# Designing a minibinder against Ubiquitin-related modifier 1

Target, Ubiquitin-related modifier 1: MSSKAKLEEIPITVDFSGGLEMLFDNQRRHSISLPAKDTEGKPVTIAFLIDYICKKLMKDPRTDLFVLDNHIRPGILVLINDADWELEGEEAYEIQPNDNILFVSTLHGG

Starting binder: DKMFEEIDKEFKKLLSKEPYEEYKKMKDEIREKYKKDKNKGKLLLDYIKFLRLLRKYGVPKSTERKLTRAAIKRIL

Computed backbone of the complex, before any changes:
Amino acid sequence: MSSKAKLEEIPITVDFSGGLEMLFDNQRRHSISLPAKDTEGKPVTIAFLIDYICKKLMKDPRTDLFVLDNHIRPGILVLINDADWELEGEEAYEIQPNDNILFVSTLHGG
Amino acid sequence: DKMFEEIDKEFKKLLSKEPYEEYKKMKDEIREKYKKDKNKGKLLLDYIKFLRLLRKYGVPKSTERKLTRAAIKRIL
Repeated sequence: MSSKAKLEEIPITVDFSGGLEMLFDNQRRHSISLPAKDTEGKPVTIAFLIDYICKKLMKDPRTDLFVLDNHIRPGILVLINDADWELEGEEAYEIQPNDNILFVSTLHGG
Repeated sequence: DKMFEEIDKEFKKLLSKEPYEEYKKMKDEIREKYKKDKNKGKLLLDYIKFLRLLRKYGVPKSTERKLTRAAIKRIL
């Protein structure tokens, strides 16, 4: 009998607002588990999460409404535990267990 | 209307006099833009940009985080 070694994982919540939820079957809140380390053994960051979202969560094939040139699309706010991601290091912020990451589009017209 | 009053209350509570006076000069522009297009994401962005501007008035990062949280809770 064989068993597979379990990888360390980090539980987080990801929320989408401002119309972005349409890319995710109108589901605003997602509870997910990320690996603690990327494939190179480095701690996972917001950059890792953005790629993960496009590849694992998005239900709509129009990823260009979320990511442009491997970066979050201009006009999308990223809030880490209710703080502007600029205060936390933007793409380089190292994700912590139980983090709440909120993505808000400003491109949705009224 | 109640949303803006609640946000003002937090800015008055948490900002010292000089940055609060700067806030008072700028807040109407932010709100006029929202009245025209009713875009909550842009409204939140405008508050975040303004809070970034207040850094040059010596507003601590911890205060910026608290005001950002207050804006998120009232706008979204």

All structures and binding outcomes here are computed predictions, with no affinity measurements behind them.

## The binder's scaffold and loops

Problem: What happens with tyrosine in place of both Leu14 and Arg31, in binder helices 1 and 2?

Solution: The variant scores below the starting design. Neither position holds a lasting contact with the target before or after, so the contacts do not explain the loss.

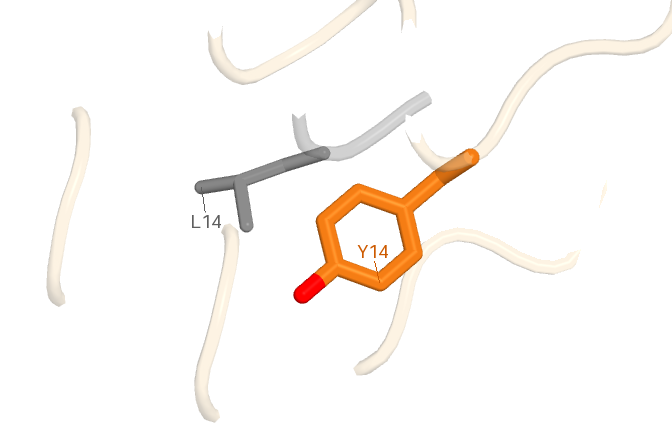
Tyrosine in place of Leu14, with the old side chain gray and the new orange; target residues, blue in close-ups, are too distant to appear. Here and below, any dashes link polar atoms that lie close in one sampled model; only those that persist from model to model count as bonds in the text.

Problem: How does aspartate in place of Leu76, at the binder's C-terminus, fare?

Solution: It is predicted to weaken binding greatly. Leu76 rests against target Val104, whereas the variant cannot be placed reliably on the target. A carboxylate probably suits this nonpolar spot poorly.

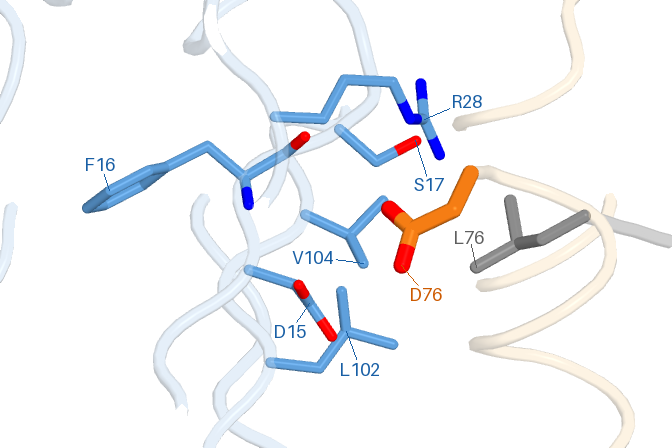
Aspartate in place of Leu76, overlaid on the earlier pose near target Ser17, Leu102 and Val104.

Problem: What follows from glutamate in place of loop residue Asn39, with lysine in place of Arg52 in helix 3?

Solution: The variant scores far below the start. Asn39 hydrogen-bonds to the target backbone at Thr106 and His108, and Arg52 forms salt bridges with target Asp84 and Glu86. The variant has no dependable binding arrangement, and either replacement could be responsible.

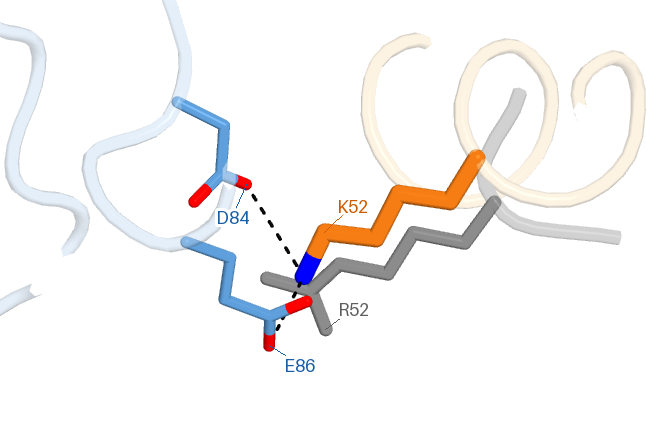
Lysine in place of Arg52, beside target Asp84 and Glu86.

## The target's acidic stretch and nearby leucines

Problem: What does threonine in place of Glu64, in binder helix 4, do?

Solution: The variant is expected to be a much weaker binder. Glu64 lies near the like charge of target Asp84, but also packs against target Leu87. With threonine the docking becomes uncertain, suggesting that glutamate's contribution outweighs any repulsion.

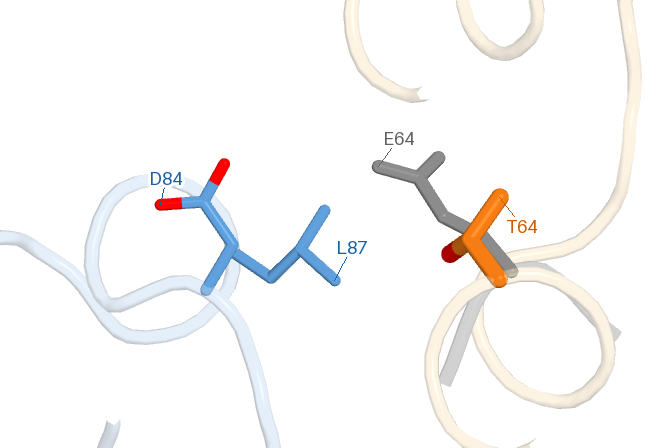
Threonine in place of Glu64, near target Asp84 and Leu87.

Problem: And alanine in place of Glu64?

Solution: This also scores far below the start, with no reliable placement. Both neutral replacements shorten the side chain, so its reach toward target Leu87 may matter.

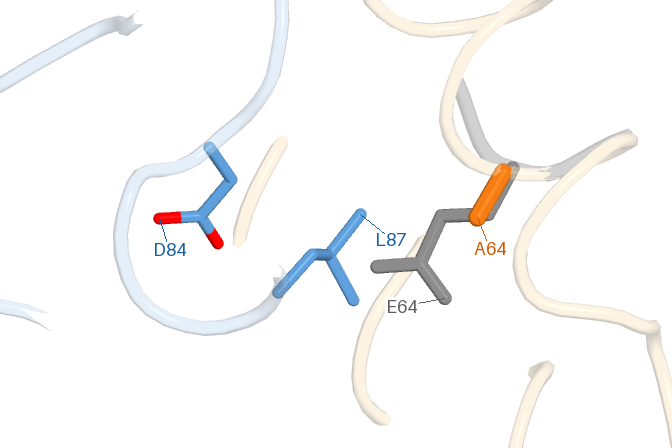
Alanine in place of Glu64, near target Asp84 and Leu87.

Problem: How does helix 3 respond to phenylalanine in place of Ile48 and tyrosine in place of Arg52?

Solution: The pair is predicted to weaken binding sharply. Ile48 sits against target Leu77 and Asp84, beside Arg52's salt bridges. No trustworthy complex emerges, perhaps because the rings crowd the site or because the positive charge is gone.

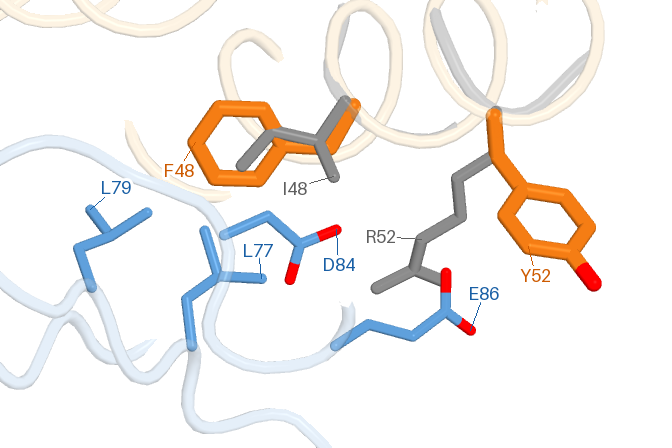
Phenylalanine in place of Ile48 and tyrosine in place of Arg52, overlaid on the earlier pose by target Leu77, Leu79, Asp84 and Glu86.

Problem: What is the effect of asparagine in place of Arg65, in helix 4?

Solution: The variant scores far below the start. Arg65 lies against target Ala83 and pairs with target Glu88. Short, neutral asparagine cannot make that salt bridge, which may be why the model finds no convincing fit.

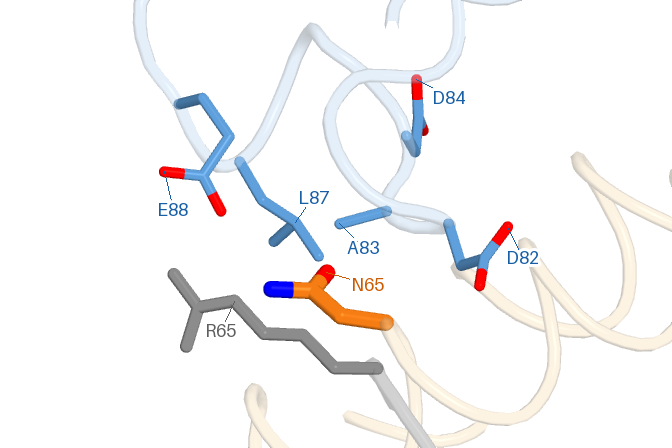
Asparagine in place of Arg65, overlaid on the earlier pose near target Asp82, Ala83 and Glu88.

Problem: How does isoleucine in place of Thr68, in helix 4, compare?

Solution: It is predicted to weaken binding. Thr68 only grazes target Leu79, Asp82 and Asp84, while isoleucine packs against Leu79 and Ala83. Binder Arg65 gains contacts with target Asn81 and Asp82, but binder Leu45 loses target Leu77. Closer packing here may disturb the fit elsewhere.

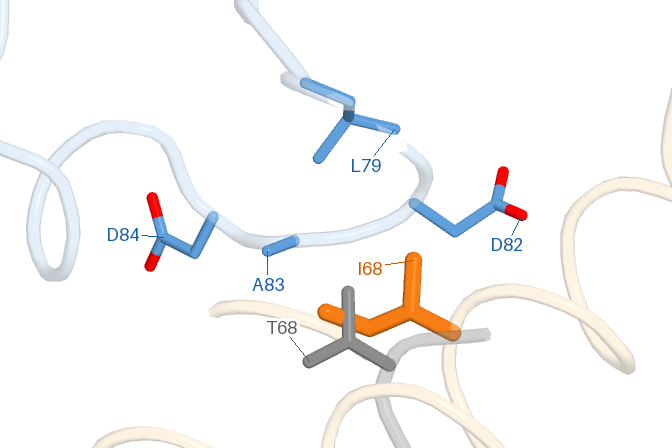
Isoleucine in place of Thr68, among target Leu79, Asp82, Ala83 and Asp84.

Problem: What about tyrosine in place of Arg52 and histidine in place of Arg55, both in helix 3?

Solution: The variant is expected to be a far weaker binder. Both arginines form salt bridges with target Glu86, and Arg52 also with Asp84. Their largely neutral replacements leave the docking unresolved, plausibly because these acids lose their partners.

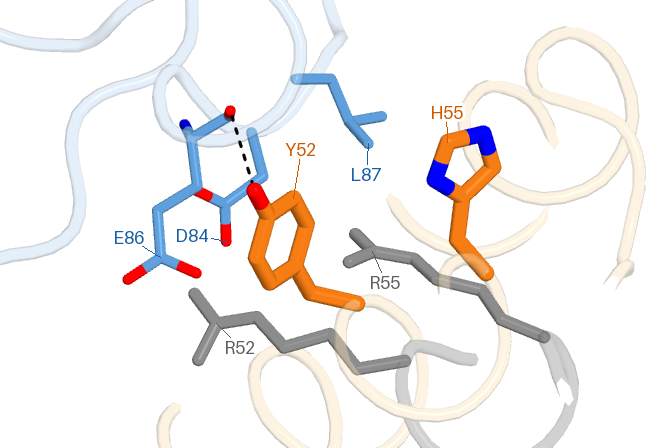
Tyrosine in place of Arg52 and histidine in place of Arg55, by target Asp84, Glu86 and Leu87.

Problem: What does phenylalanine in place of Arg55 do alone?

Solution: It scores far below the start. An uncharged ring cannot reproduce the salt bridge to target Glu86, and the binder's position becomes uncertain. Arg55 therefore seems important even with Arg52 present.

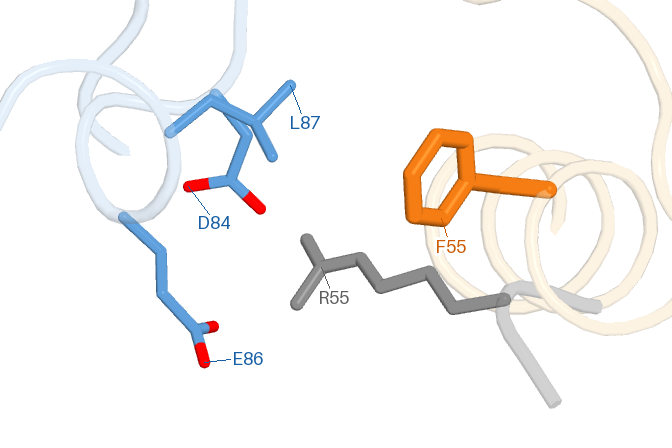
Phenylalanine in place of Arg55, by target Asp84, Glu86 and Leu87.

## The helices facing target Leu77 and Asp84

Problem: How does aspartate in place of Ile48 fare alongside alanine in place of Glu64?

Solution: The pair is predicted to weaken binding greatly, and yields no credible complex. Aspartate would put a negative charge against target Leu77 and Asp84, but Ala64 already causes a large drop alone, so aspartate's share is unknown.

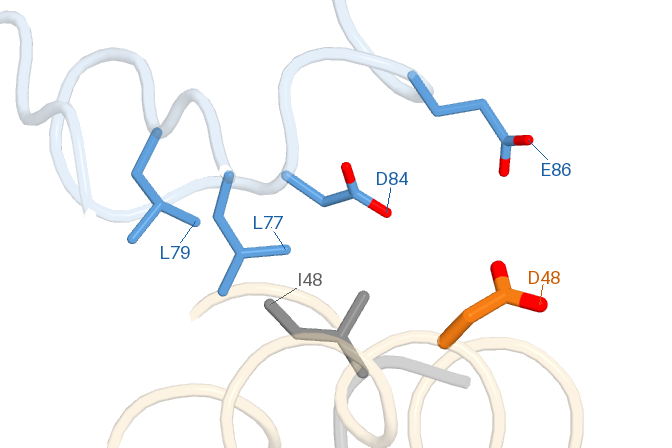
Aspartate in place of Ile48, overlaid on the earlier pose near target Leu77, Leu79 and Asp84.

Problem: What happens with serine in place of Leu45 and valine in place of Ile48, both in helix 3?

Solution: The variant scores above the start and becomes the best design so far, carrying both replacements forward. Val48 preserves the packing against target Leu77 and Asp84. Ser45 only brushes target Leu77 and Thr106, where leucine packs, and binder Lys42 loses its packing against Thr106. Smaller side chains may let the helix settle more comfortably, but the contacts do not explain the gain.

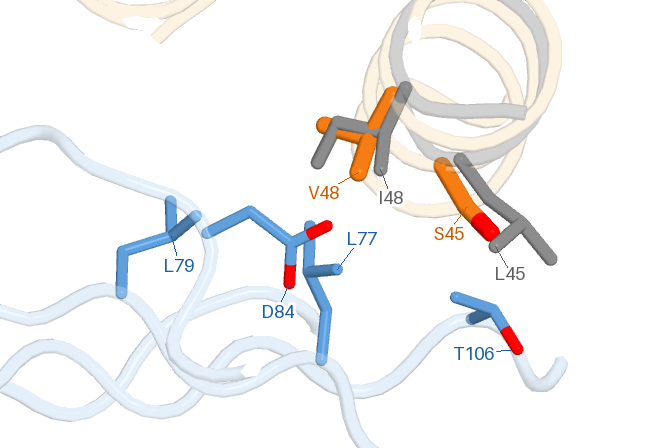
Serine in place of Leu45 and valine in place of Ile48, by target Leu77, Leu79, Asp84 and Thr106.

Problem: On this design, what does lysine in place of Tyr57, in helix 3, do?

Solution: It is predicted to strengthen binding and is kept. Neither residue makes steady contact with the target, but binder Arg55 gains a salt bridge to target Asp84 and packs against Leu87. The effect is presumably indirect, through helix positioning or added positive charge.

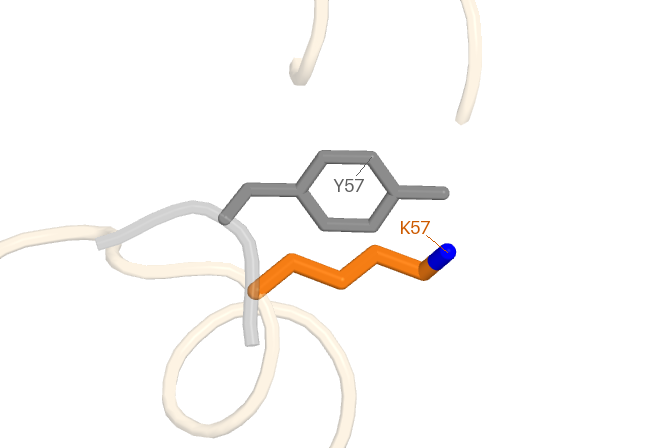
Lysine in place of Tyr57, with no target residue near enough to draw.

Problem: What follows from methionine in place of Arg52 and aspartate in place of Glu64?

Solution: The variant scores far below the best design so far, with no reliable docking. Methionine cannot form salt bridges with target Asp84 and Glu86, while aspartate retains glutamate's charge but may fall short of target Leu87. Their effects cannot be separated.

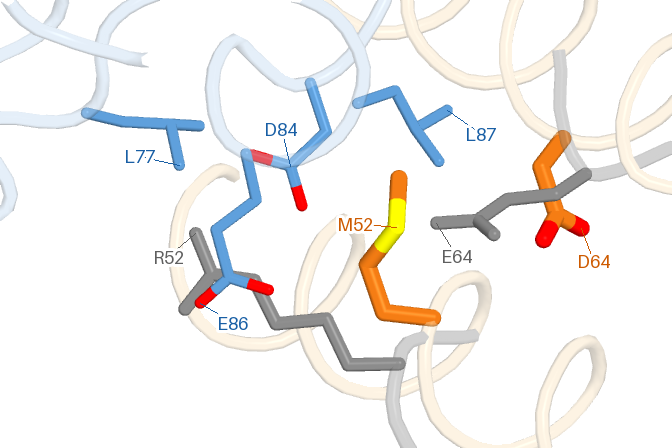
Methionine in place of Arg52 and aspartate in place of Glu64, overlaid on the earlier pose near target Asp84, Glu86 and Leu87.

## Around target Asp82 and Thr106

Problem: How does the binder fare with glutamine in place of Arg69, in helix 4, and proline in place of Leu76?

Solution: It is expected to be a weaker binder than the best design so far. Arg69's salt bridge to target Asp82 gives way to a glancing contact, and proline loses the packing Leu76 now makes against target Ser17. Other contacts shift both ways: binder Val48 gains target Leu79, for example, while binder Asn39 loses its hydrogen bond to Thr106. Either replacement may contribute.

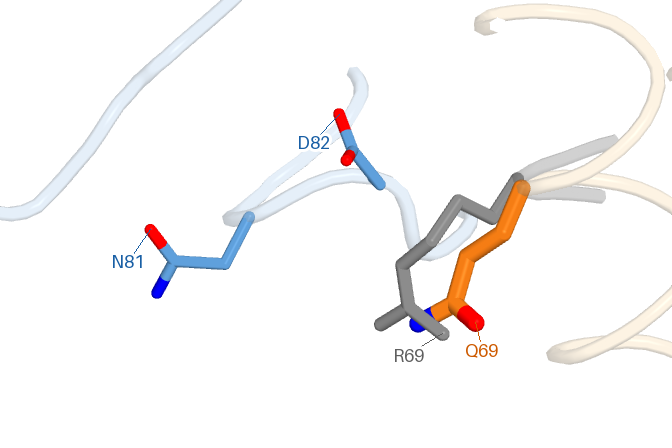
Glutamine in place of Arg69, beside target Asn81 and Asp82.

Problem: What about histidine in place of Arg69 with lysine in place of Ile72, also in helix 4?

Solution: The variant scores about level with the best design so far and is not kept. His69 hydrogen-bonds to target Asp82. Lys72 takes over the salt bridge and retains isoleucine's packing against target Leu79, Asp82 and Leu102. Moving the charge appears to be an even trade.

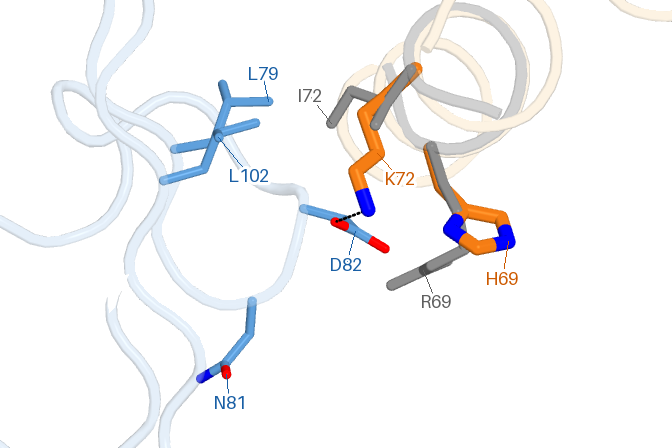
Histidine in place of Arg69 and lysine in place of Ile72, near target Leu79, Asp82 and Leu102.

Problem: What results from asparagine in place of Lys33, in helix 2, and arginine in place of Ile72?

Solution: The pair is predicted to strengthen binding, and both are carried forward. Arg72 forms a salt bridge with target Asp82 and still packs against Leu102, while binder Thr68 takes up the contact with target Leu79. Binder Ser45 and Arg65 gain packing against Thr106 and Asp82, respectively. Position 33 has no steady target contact either way, making Arg72 the likelier cause, though no variant isolates it.

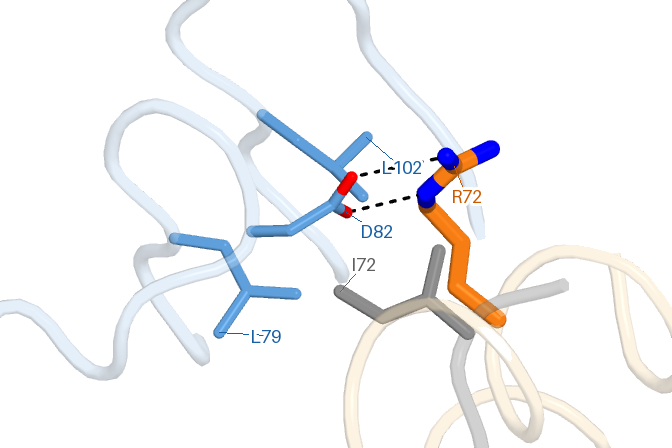
Arginine in place of Ile72, by target Leu79, Asp82 and Leu102.

Problem: What does serine in place of Lys42, in helix 3, do?

Solution: It scores below the best design so far. Both side chains merely skim the target around Thr106. Binder Asn39 loses its hydrogen bond to that residue's backbone, which may explain the drop, and binder Arg65 shifts from target Asp82 to Leu87.

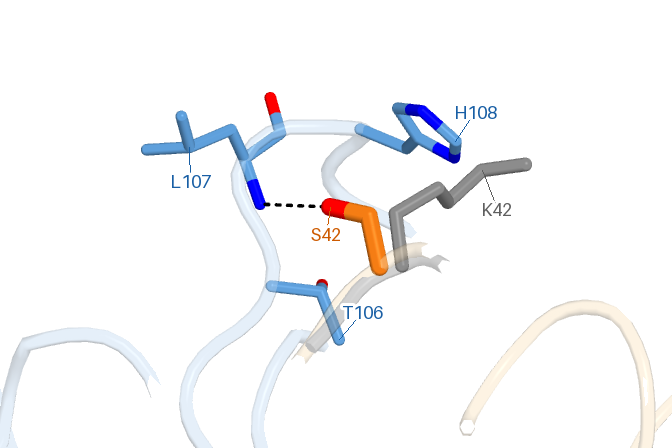
Serine in place of Lys42, near target Thr106, Leu107 and His108.

## The whole interface

The best design overall scores far above the start and carries Asn33, Ser45, Val48, Lys57 and Arg72.

Final binder: DKMFEEIDKEFKKLLSKEPYEEYKKMKDEIRENYKKDKNKGKLLSDYVKFLRLLRKKGVPKSTERKLTRAARKRIL

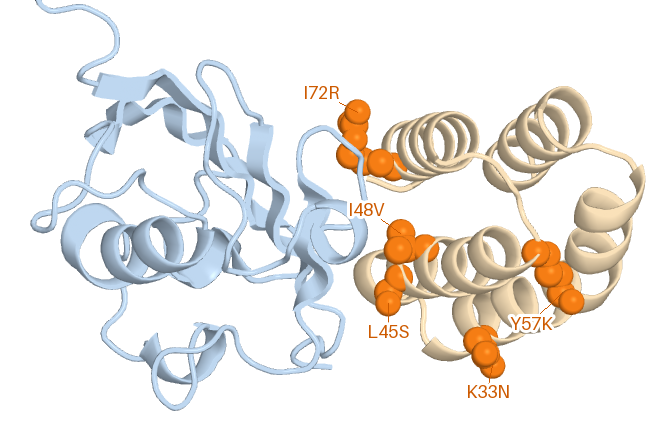
The final complex, with the target pale blue, the binder pale orange and the changed side chains as orange spheres.

The predictions favor long, positive side chains facing the target's acids: binder Arg52 and Arg55 at Asp84 and Glu86, and Arg72 at Asp82, with Arg65 and Arg69 packed alongside. Lys57 appears to help indirectly.

They also favor modest bulk against the target's leucines, with binder Leu44 and Val48 on Leu77 and Thr68 on Leu79. Binder Lys61 and Glu64 reach target Leu87, while a small Ser45 and a hydrogen-bonding Asn39 meet target Thr106.

The predictions argue against aromatic or other neutral residues at binder positions 52 and 55, asparagine at 65, isoleucine at 68, serine at 42 and an acid in place of nonpolar Leu76. They also disfavor shortening Glu64, despite its apparent charge clash with target Asp84.